User: What surface does the binder cover on this phage gp6-like head-tail connector protein from the Rhizobium/Agrobacterium group?

Target: MWYAANAVAKDPDALAVPLADVKLRLSVDHSDDDGLLSDIVREATAYVESYCNIRLTPQTLTSQCDGFRDFRRLPDGPVFIGAIKEIGYVDQSGNPQTVDADSYGLQLDGLEASVVLKAGHVWPFPRFGERITVTVDAGYVDGIPYEIRAAIMARVASIYRGRENAPMGEWSDFDSLLINFRRGA

Starting binder: SIAREFIEDLIYQAEQGASRENFAELVRQFGDAYGNDELVAELMRILNSSDDDDDDDEIIRKFAEVLEEVQ

Predicted complex (target, then binder):
Amino acid sequence: MWYAANAVAKDPDALAVPLADVKLRLSVDHSDDDGLLSDIVREATAYVESYCNIRLTPQTLTSQCDGFRDFRRLPDGPVFIGAIKEIGYVDQSGNPQTVDADSYGLQLDGLEASVVLKAGHVWPFPRFGERITVTVDAGYVDGIPYEIRAAIMARVASIYRGRENAPMGEWSDFDSLLINFRRGA
Amino acid sequence: SIAREFIEDLIYQAEQGASRENFAELVRQFGDAYGNDELVAELMRILNSSDDDDDDDEIIRKFAEVLEEVQ
Repeated sequence: MWYAANAVAKDPDALAVPLADVKLRLSVDHSDDDGLLSDIVREATAYVESYCNIRLTPQTLTSQCDGFRDFRRLPDGPVFIGAIKEIGYVDQSGNPQTVDADSYGLQLDGLEASVVLKAGHVWPFPRFGERITVTVDAGYVDGIPYEIRAAIMARVASIYRGRENAPMGEWSDFDSLLINFRRGA
Repeated sequence: SIAREFIEDLIYQAEQGASRENFAELVRQFGDAYGNDELVAELMRILNSSDDDDDDDEIIRKFAEVLEEVQ
């Protein structure tokens, strides 16, 4: 099984939709509300990340699992070719070791990813009861999908203009924009 | 059990195309760390087969038979 990931590198100021784009869309030409707009973007981002089980901004994560069989499905996404930075394990002597990066690859299948062993290689044999640690880059590097962007922008506009009467918790037009980006079983 | 987990990992790696030469070192590491001389001897007999005609499916089948025998 996989355990909870920890962000080891993430830009705390990164927004899934740049503030300038939000301000342009809303015709805001002053800076008085920059903090408010940024907070609304972060709130909408948190909703999408939870709903879709994804990371919207680029970040480096560490995750632990019980064994190499757990590599059939990675716990976080989106990930892209070259995303795996390191795979660590504890050897039979109790020493931390790394798996040779030339022995494995990333396999993408829709929204999901797996780490696969290359032909003619083997996974090492970790000490029993010790976890495997994977360091991975996740999130959208070249901007988020347009549907996700549209959902965030619509939510920001609704809150900023005081239109808090938008239906909450229903399968709204916003949730339908997100359904195709949900990672999960 | 530790023994069952080890054999399941061997099967998994054989399914991914790991070569049997690489398994011999893993089996030795298992024996050195956890003992179980009978299991180690059985796995080494499978790996030391001189028949290069054994394909990955045959090795997987032999490991699965050993897995059924492990307590």

Advisor: It covers a helical patch bearing the target's Phe68, Arg69 and Arg72, a strand and loop running from Val115 to Phe128, and nearby Gln92. The binder, a 71-residue minibinder, meets them with its first two helices and their connecting loop. Every structure and outcome here is computed, with no measurements behind it. Each design is compared with the parent, the best so far, and swaps are always in the binder.

User: What does Tyr12Ile do in the first helix?

Advisor: It is predicted to destabilize the complex. Tyrosine rests against target Phe68, Arg69 and Arg72, whereas isoleucine yields no reliable binding geometry. A flat ring probably suits these aromatic and arginine neighbors better than a short, branched chain.

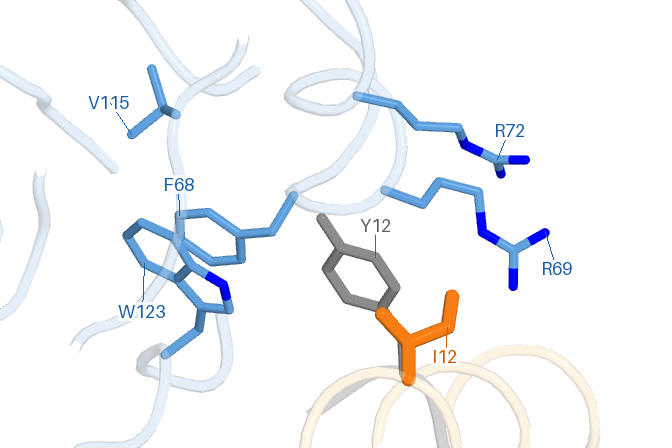
Tyr12Ile near target Phe68, Arg69 and Arg72, with the old side chain gray, the new one orange and target residues blue. Throughout, dashed lines are the polar contacts of just the one model drawn; the text counts only contacts that most of the models share.

User: And Gln16Trp, at the end of that helix?

Advisor: Predicted affinity decreases. Glutamine lies against target Leu117 and hydrogen-bonds to its backbone and to Trp123. Tryptophan only grazes Val116 and Leu117, and the backbone bond between binder Gly17 and target Gly120 disappears. A slim amide seems to fit where a bulky ring cannot.

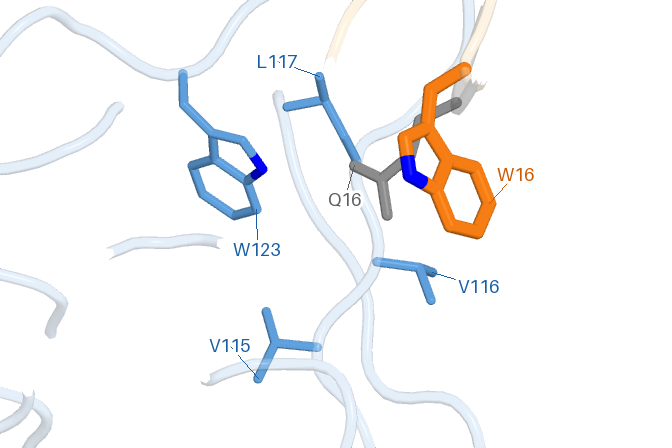
Gln16Trp beside target Val116, Leu117 and Trp123.

User: How does Ser19Val + Phe23Trp + Phe30Leu fare?

Advisor: It underperforms badly in silico, with no dependable placement on the target. Of the three binder residues, only Phe30 has a steady contact in the parent, against target Phe125. Losing that aromatic pairing may hurt, but the swaps cannot be separated.

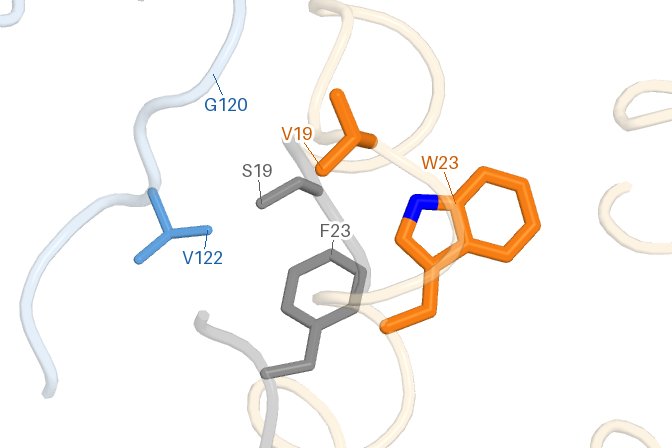
Ser19Val and Phe23Trp near target Gly120 and Val122.

User: What about Tyr12Leu?

Advisor: This is computed to be unfavorable. Leucine keeps tyrosine's contact with target Arg69 but loses Phe68 and Arg72. Together with the isoleucine result, that suggests hydrophobicity alone cannot replace the ring's breadth.

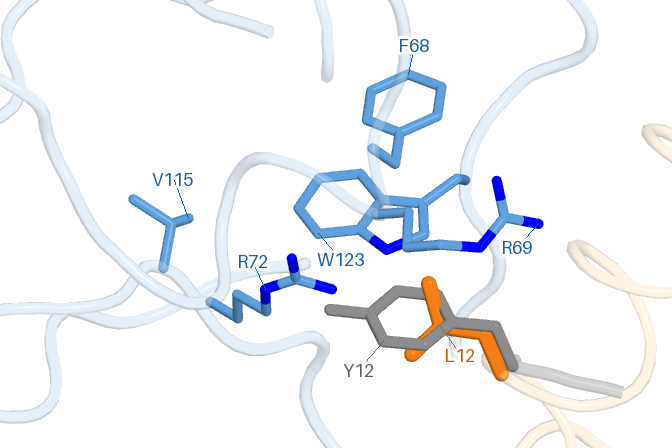
Tyr12Leu beside target Phe68, Arg69 and Arg72.

User: And Glu8Leu, in the first helix?

Advisor: It is predicted to boost binding, and becomes the parent. Glutamate's salt bridge to target Arg69 gives way to leucine lying against the same residue. Binder Glu5 and Asp9 already pair with that arginine, so covering its hydrocarbon stem may be worth more than another negative charge.

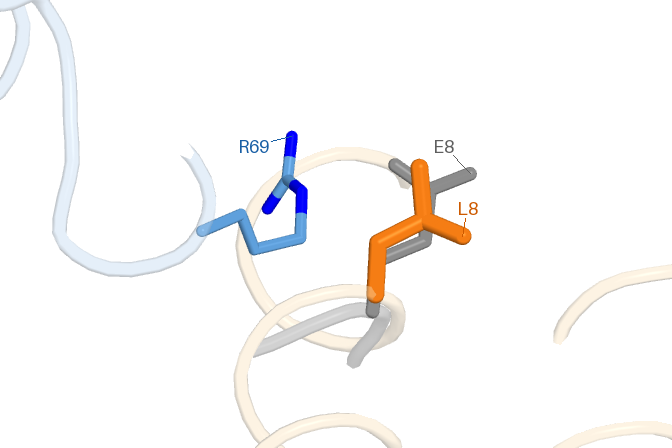
Glu8Leu next to target Arg69.

User: With Leu8 in place, what comes of Asp9Lys + Tyr12Ile + Glu15Met?

Advisor: Predicted affinity decreases sharply, and no convincing complex forms. Lysine puts a positive charge where Asp9 pairs with target Arg69, Tyr12 loses its ring, and Glu15, which brushes target Arg72, loses its charge. Repulsion plausibly adds to the cost already seen for isoleucine.

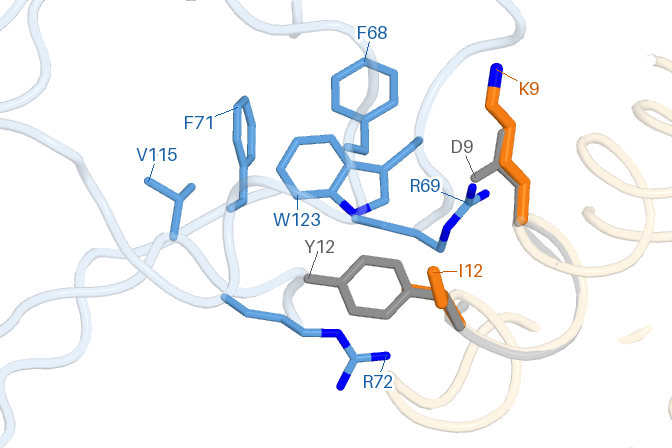
Tyr12Ile and Asp9Lys, overlaid on the parent's pose, near target Phe68, Arg69 and Arg72.

User: What about Glu15Lys + Ala33Pro + Tyr34Phe?

Advisor: The combination is predicted to destabilize the complex severely, leaving its geometry uncertain. Lysine brings positive charge near target Arg72, and proline could disrupt the second helix beside target Gln92. Phenylalanine lacks the hydroxyl available for Tyr34's hydrogen bonds to target Gln92 and the Phe128 backbone. Any of these could contribute.

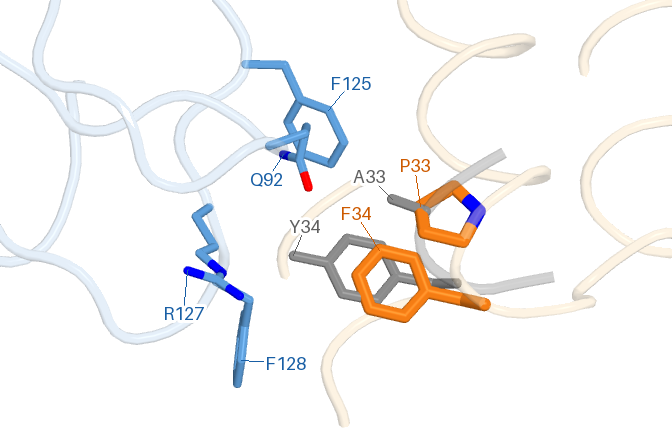
Tyr34Phe and Ala33Pro, overlaid on the parent's pose, near target Gln92, Phe125 and Phe128.

User: How does Ile2Arg + Leu26Ala + Gln29Met compare?

Advisor: It underperforms in silico, and the binder shifts. Arginine still meets target Phe128, alanine keeps target Phe125 but loses Val122, and methionine touches target Gln92 instead of Phe125. Binder Phe6 moves from Phe125 to Phe128, while Leu8 leaves target Arg69. New contacts elsewhere apparently fail to compensate.

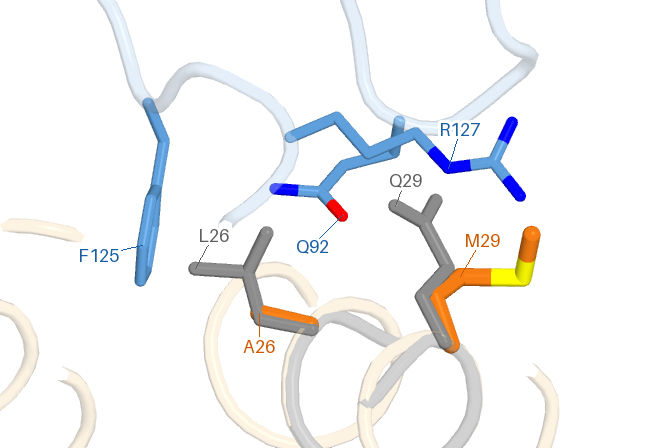
Leu26Ala and Gln29Met near target Gln92 and Phe125, with the parent overlaid on the new pose.

User: And Arg4Val, near the start of the first helix?

Advisor: Predicted affinity is essentially unchanged, so the parent stays. Neither side chain makes a lasting contact with the target, which probably explains the indifference.

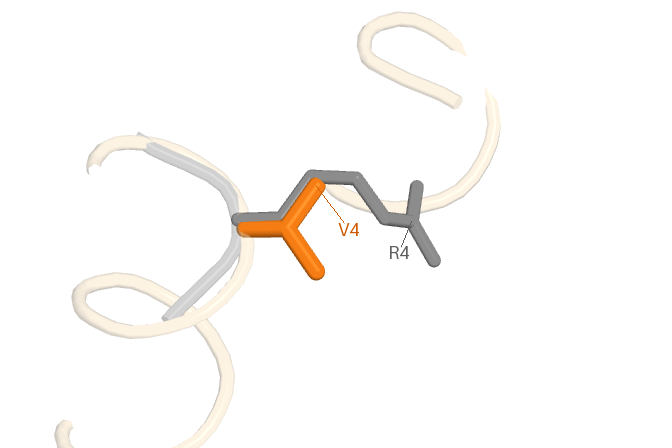
Arg4Val, with no target residue close enough to draw.

User: What does Asp9His + Ala18Leu + Phe30Leu do?

Advisor: It is computed to be highly unfavorable, with no trustworthy binding mode. Histidine removes the acid that pairs with target Arg69, and Leu30 removes the ring against target Phe125. Leu18 adds bulk where alanine skims target Leu117 and His121. Their individual costs are unclear.

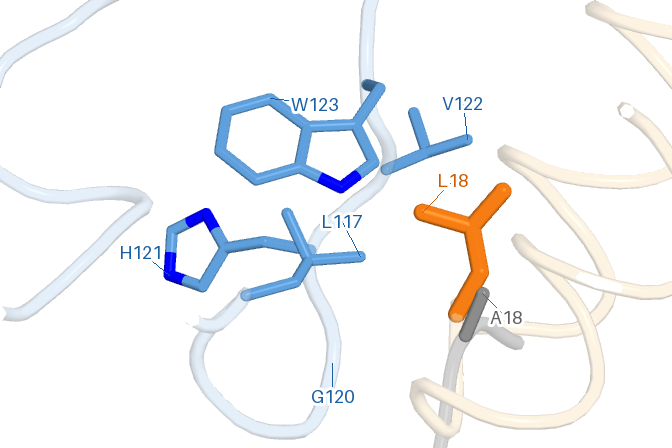
Ala18Leu, overlaid on the parent's pose, near target Leu117, Gly120 and His121.

User: What about Ala33Leu alone, in the second helix?

Advisor: This swap is predicted to diminish binding greatly. Alanine sits against target Gln92, and with leucine the binder finds no well-defined position. The likely reason is too little room for the larger side chain.

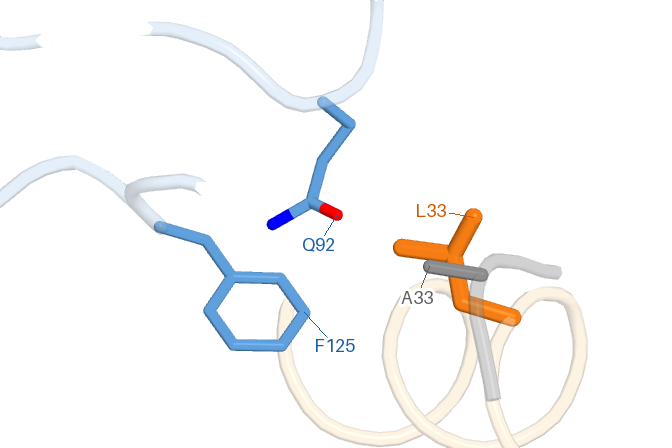
Ala33Leu beside target Gln92 and Phe125.

User: And Gln16Phe + Leu26Phe + Tyr34Ile?

Advisor: Predicted affinity decreases steeply, and the binder has no reliable placement. Gln16 can no longer hydrogen-bond to target Trp123, and a larger ring replaces Leu26 against target Val122 and Phe125. Isoleucine lacks both the ring and hydroxyl of Tyr34, which engages target Gln92, Phe125 and Phe128. Crowding and lost hydrogen bonds may both matter.

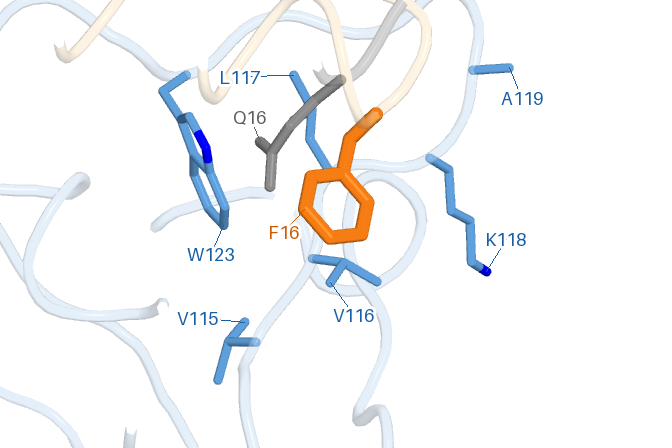
Gln16Phe, overlaid on the parent's pose, near target Leu117 and Trp123.

User: How does Leu8Tyr + Asn22Val + Ala33Gln do?

Advisor: It underperforms by a wide margin in silico, without a credible bound arrangement. Valine cannot make Asn22's side-chain hydrogen bond to the target's Gly120 backbone, and tyrosine replaces the leucine on target Arg69. Glutamine may crowd target Gln92, as leucine seems to, though this design cannot isolate that.

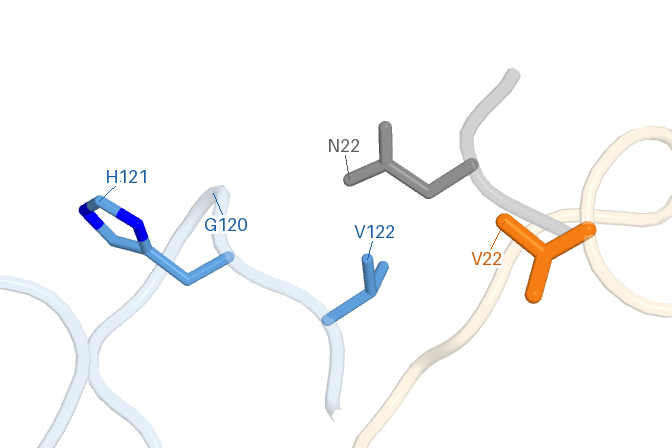
Asn22Val near target Gly120, His121 and Val122.

User: What happens with Ile2Val + Tyr12Phe + Ala33Val?

Advisor: The set is predicted to diminish binding. Val2 still touches target Phe128, Val33 still touches target Gln92, and Phe12 keeps tyrosine's partners while adding target Trp123. However, the hydrogen bonds from binder Gly17 to target Gly120 and from binder Tyr34 to Gln92 vanish. Those losses may explain the decline, but no single swap can be blamed.

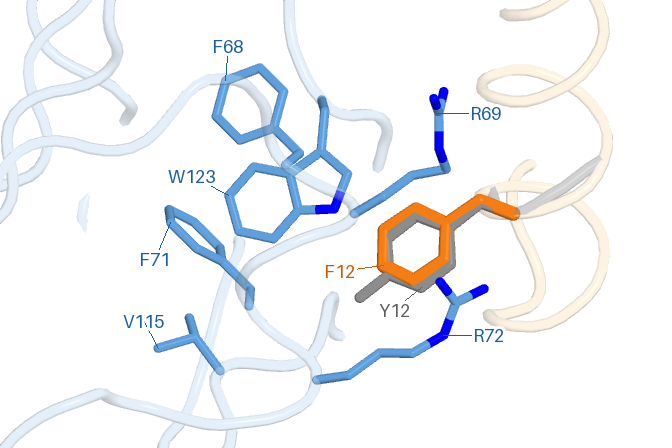
Tyr12Phe among target Phe68, Arg69, Arg72 and Trp123.

User: And Leu8Ala + Gln13Phe + Tyr34Phe?

Advisor: This is computed to be strongly unfavorable, and the bound geometry is unresolved. Alanine offers target Arg69 less surface to rest against. The phenylalanines remove the polar groups of Gln13, which bonds to the target's Trp123 backbone, and of Tyr34, plausibly loosening both helices.

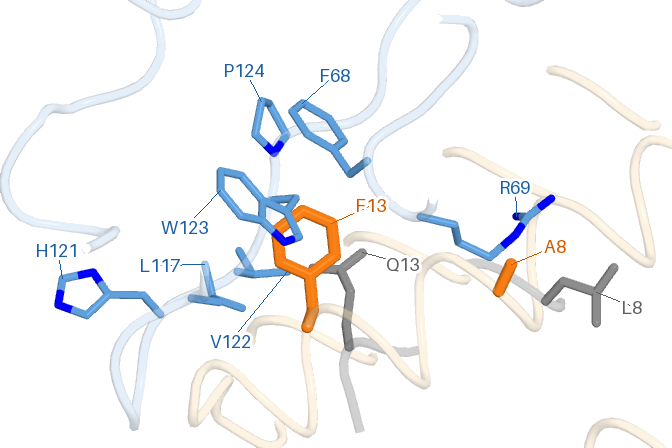
Gln13Phe and Leu8Ala, overlaid on the parent's pose, near target Arg69, Val122 and Trp123.

User: What about Asn22Lys + Leu26Val + Tyr34Asn, all in the second helix?

Advisor: They are predicted to destabilize the complex drastically, with no consistent docking. Lysine replaces the amide bonded to target Gly120, valine shortens the reach toward target Val122 and Phe125, and asparagine removes the ring against Phe125 and Phe128. The helix probably loses much of its hold on the target's loop.

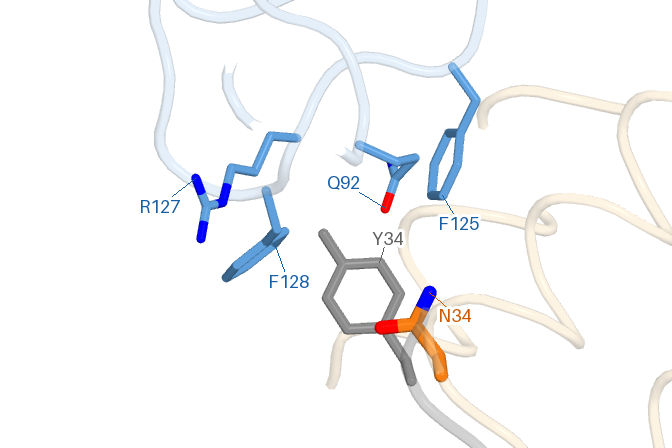
Tyr34Asn near target Gln92, Phe125 and Phe128.

User: What does Ala18Leu do by itself, in the binder's loop?

Advisor: Predicted affinity decreases. Alanine lightly touches target Leu117 and His121, while leucine has no stable contact. Binder Phe23 gains a contact with target Val122, but the hydrogen bonds from binder Gln16 to target Trp123 and from binder Gly17 to target Gly120 break. The extra bulk probably displaces the loop.

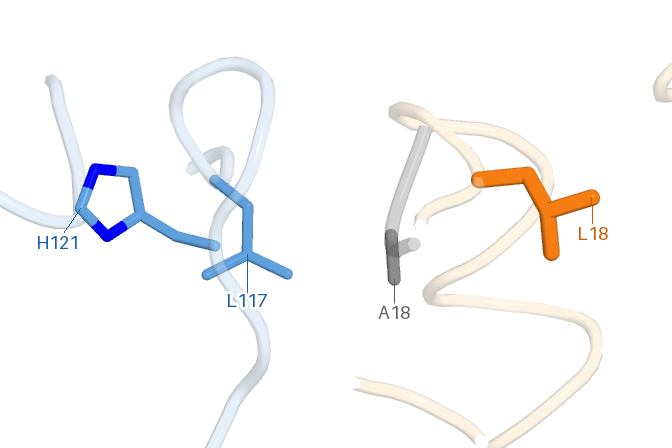
Ala18Leu beside target Leu117 and His121.

User: And Gln13Asn + Glu21Lys + Phe30Tyr?

Advisor: This design greatly outperforms the parent in silico and replaces it. Asparagine preserves glutamine's packing and backbone hydrogen bond with target Trp123, and tyrosine stays against target Phe125. Binder position 21 has no steady contact before or after. Binder Tyr12 now also reaches Trp123, perhaps reflecting a closer fit, but the contacts do not fully explain so large a gain or show which swap is responsible.

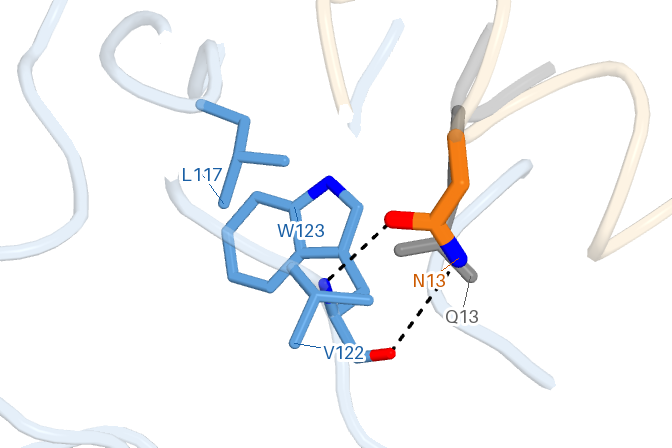
Gln13Asn near target Leu117, Val122 and Trp123.

User: Which design is best overall?

Advisor: The one carrying Glu8Leu + Gln13Asn + Glu21Lys + Phe30Tyr. Its predicted binding is far better than the starting binder's, and its interface is modelled with confidence.

Final binder: SIAREFILDLIYNAEQGASRKNFAELVRQYGDAYGNDELVAELMRILNSSDDDDDDDEIIRKFAEVLEEVQ

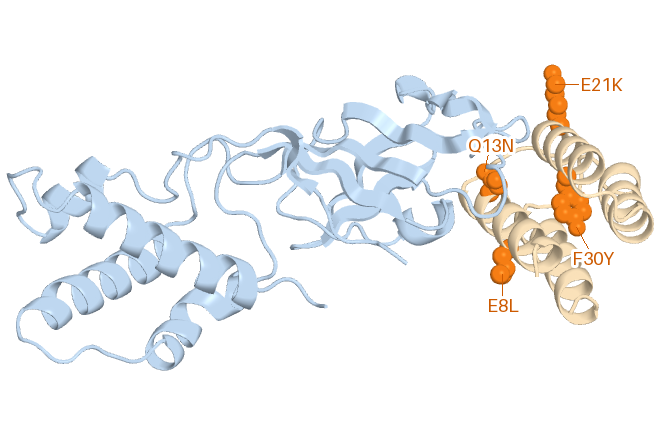
The final complex, with the target pale blue, the binder pale orange and side chains that differ from the start as orange spheres.

User: What does this target want from a binder?

Advisor: Around target Arg69 and Arg72, the predictions favor acids at binder positions 5, 9 and 15, leucine at 8 and an aromatic ring at 12. Along the target's strand and loop, they favor amides at binder positions 13 and 16, with Gly17 bonding backbone to backbone and Asn22 and Leu26 covering target Val122. Target Phe125 and Phe128 are met by binder Ile2, Phe6, Tyr30 and Tyr34, the last also hydrogen-bonding to target Gln92. Several of these preferences rest on contacts or combined swaps alone.

Single swaps give the clearest predicted warnings: avoid isoleucine or leucine at binder position 12, tryptophan at 16, and leucine in place of the small alanines at 18 and 33. More tentatively, the predictions favor keeping positive charge away from the target's arginines and preserving both the ring and hydroxyl of binder Tyr34.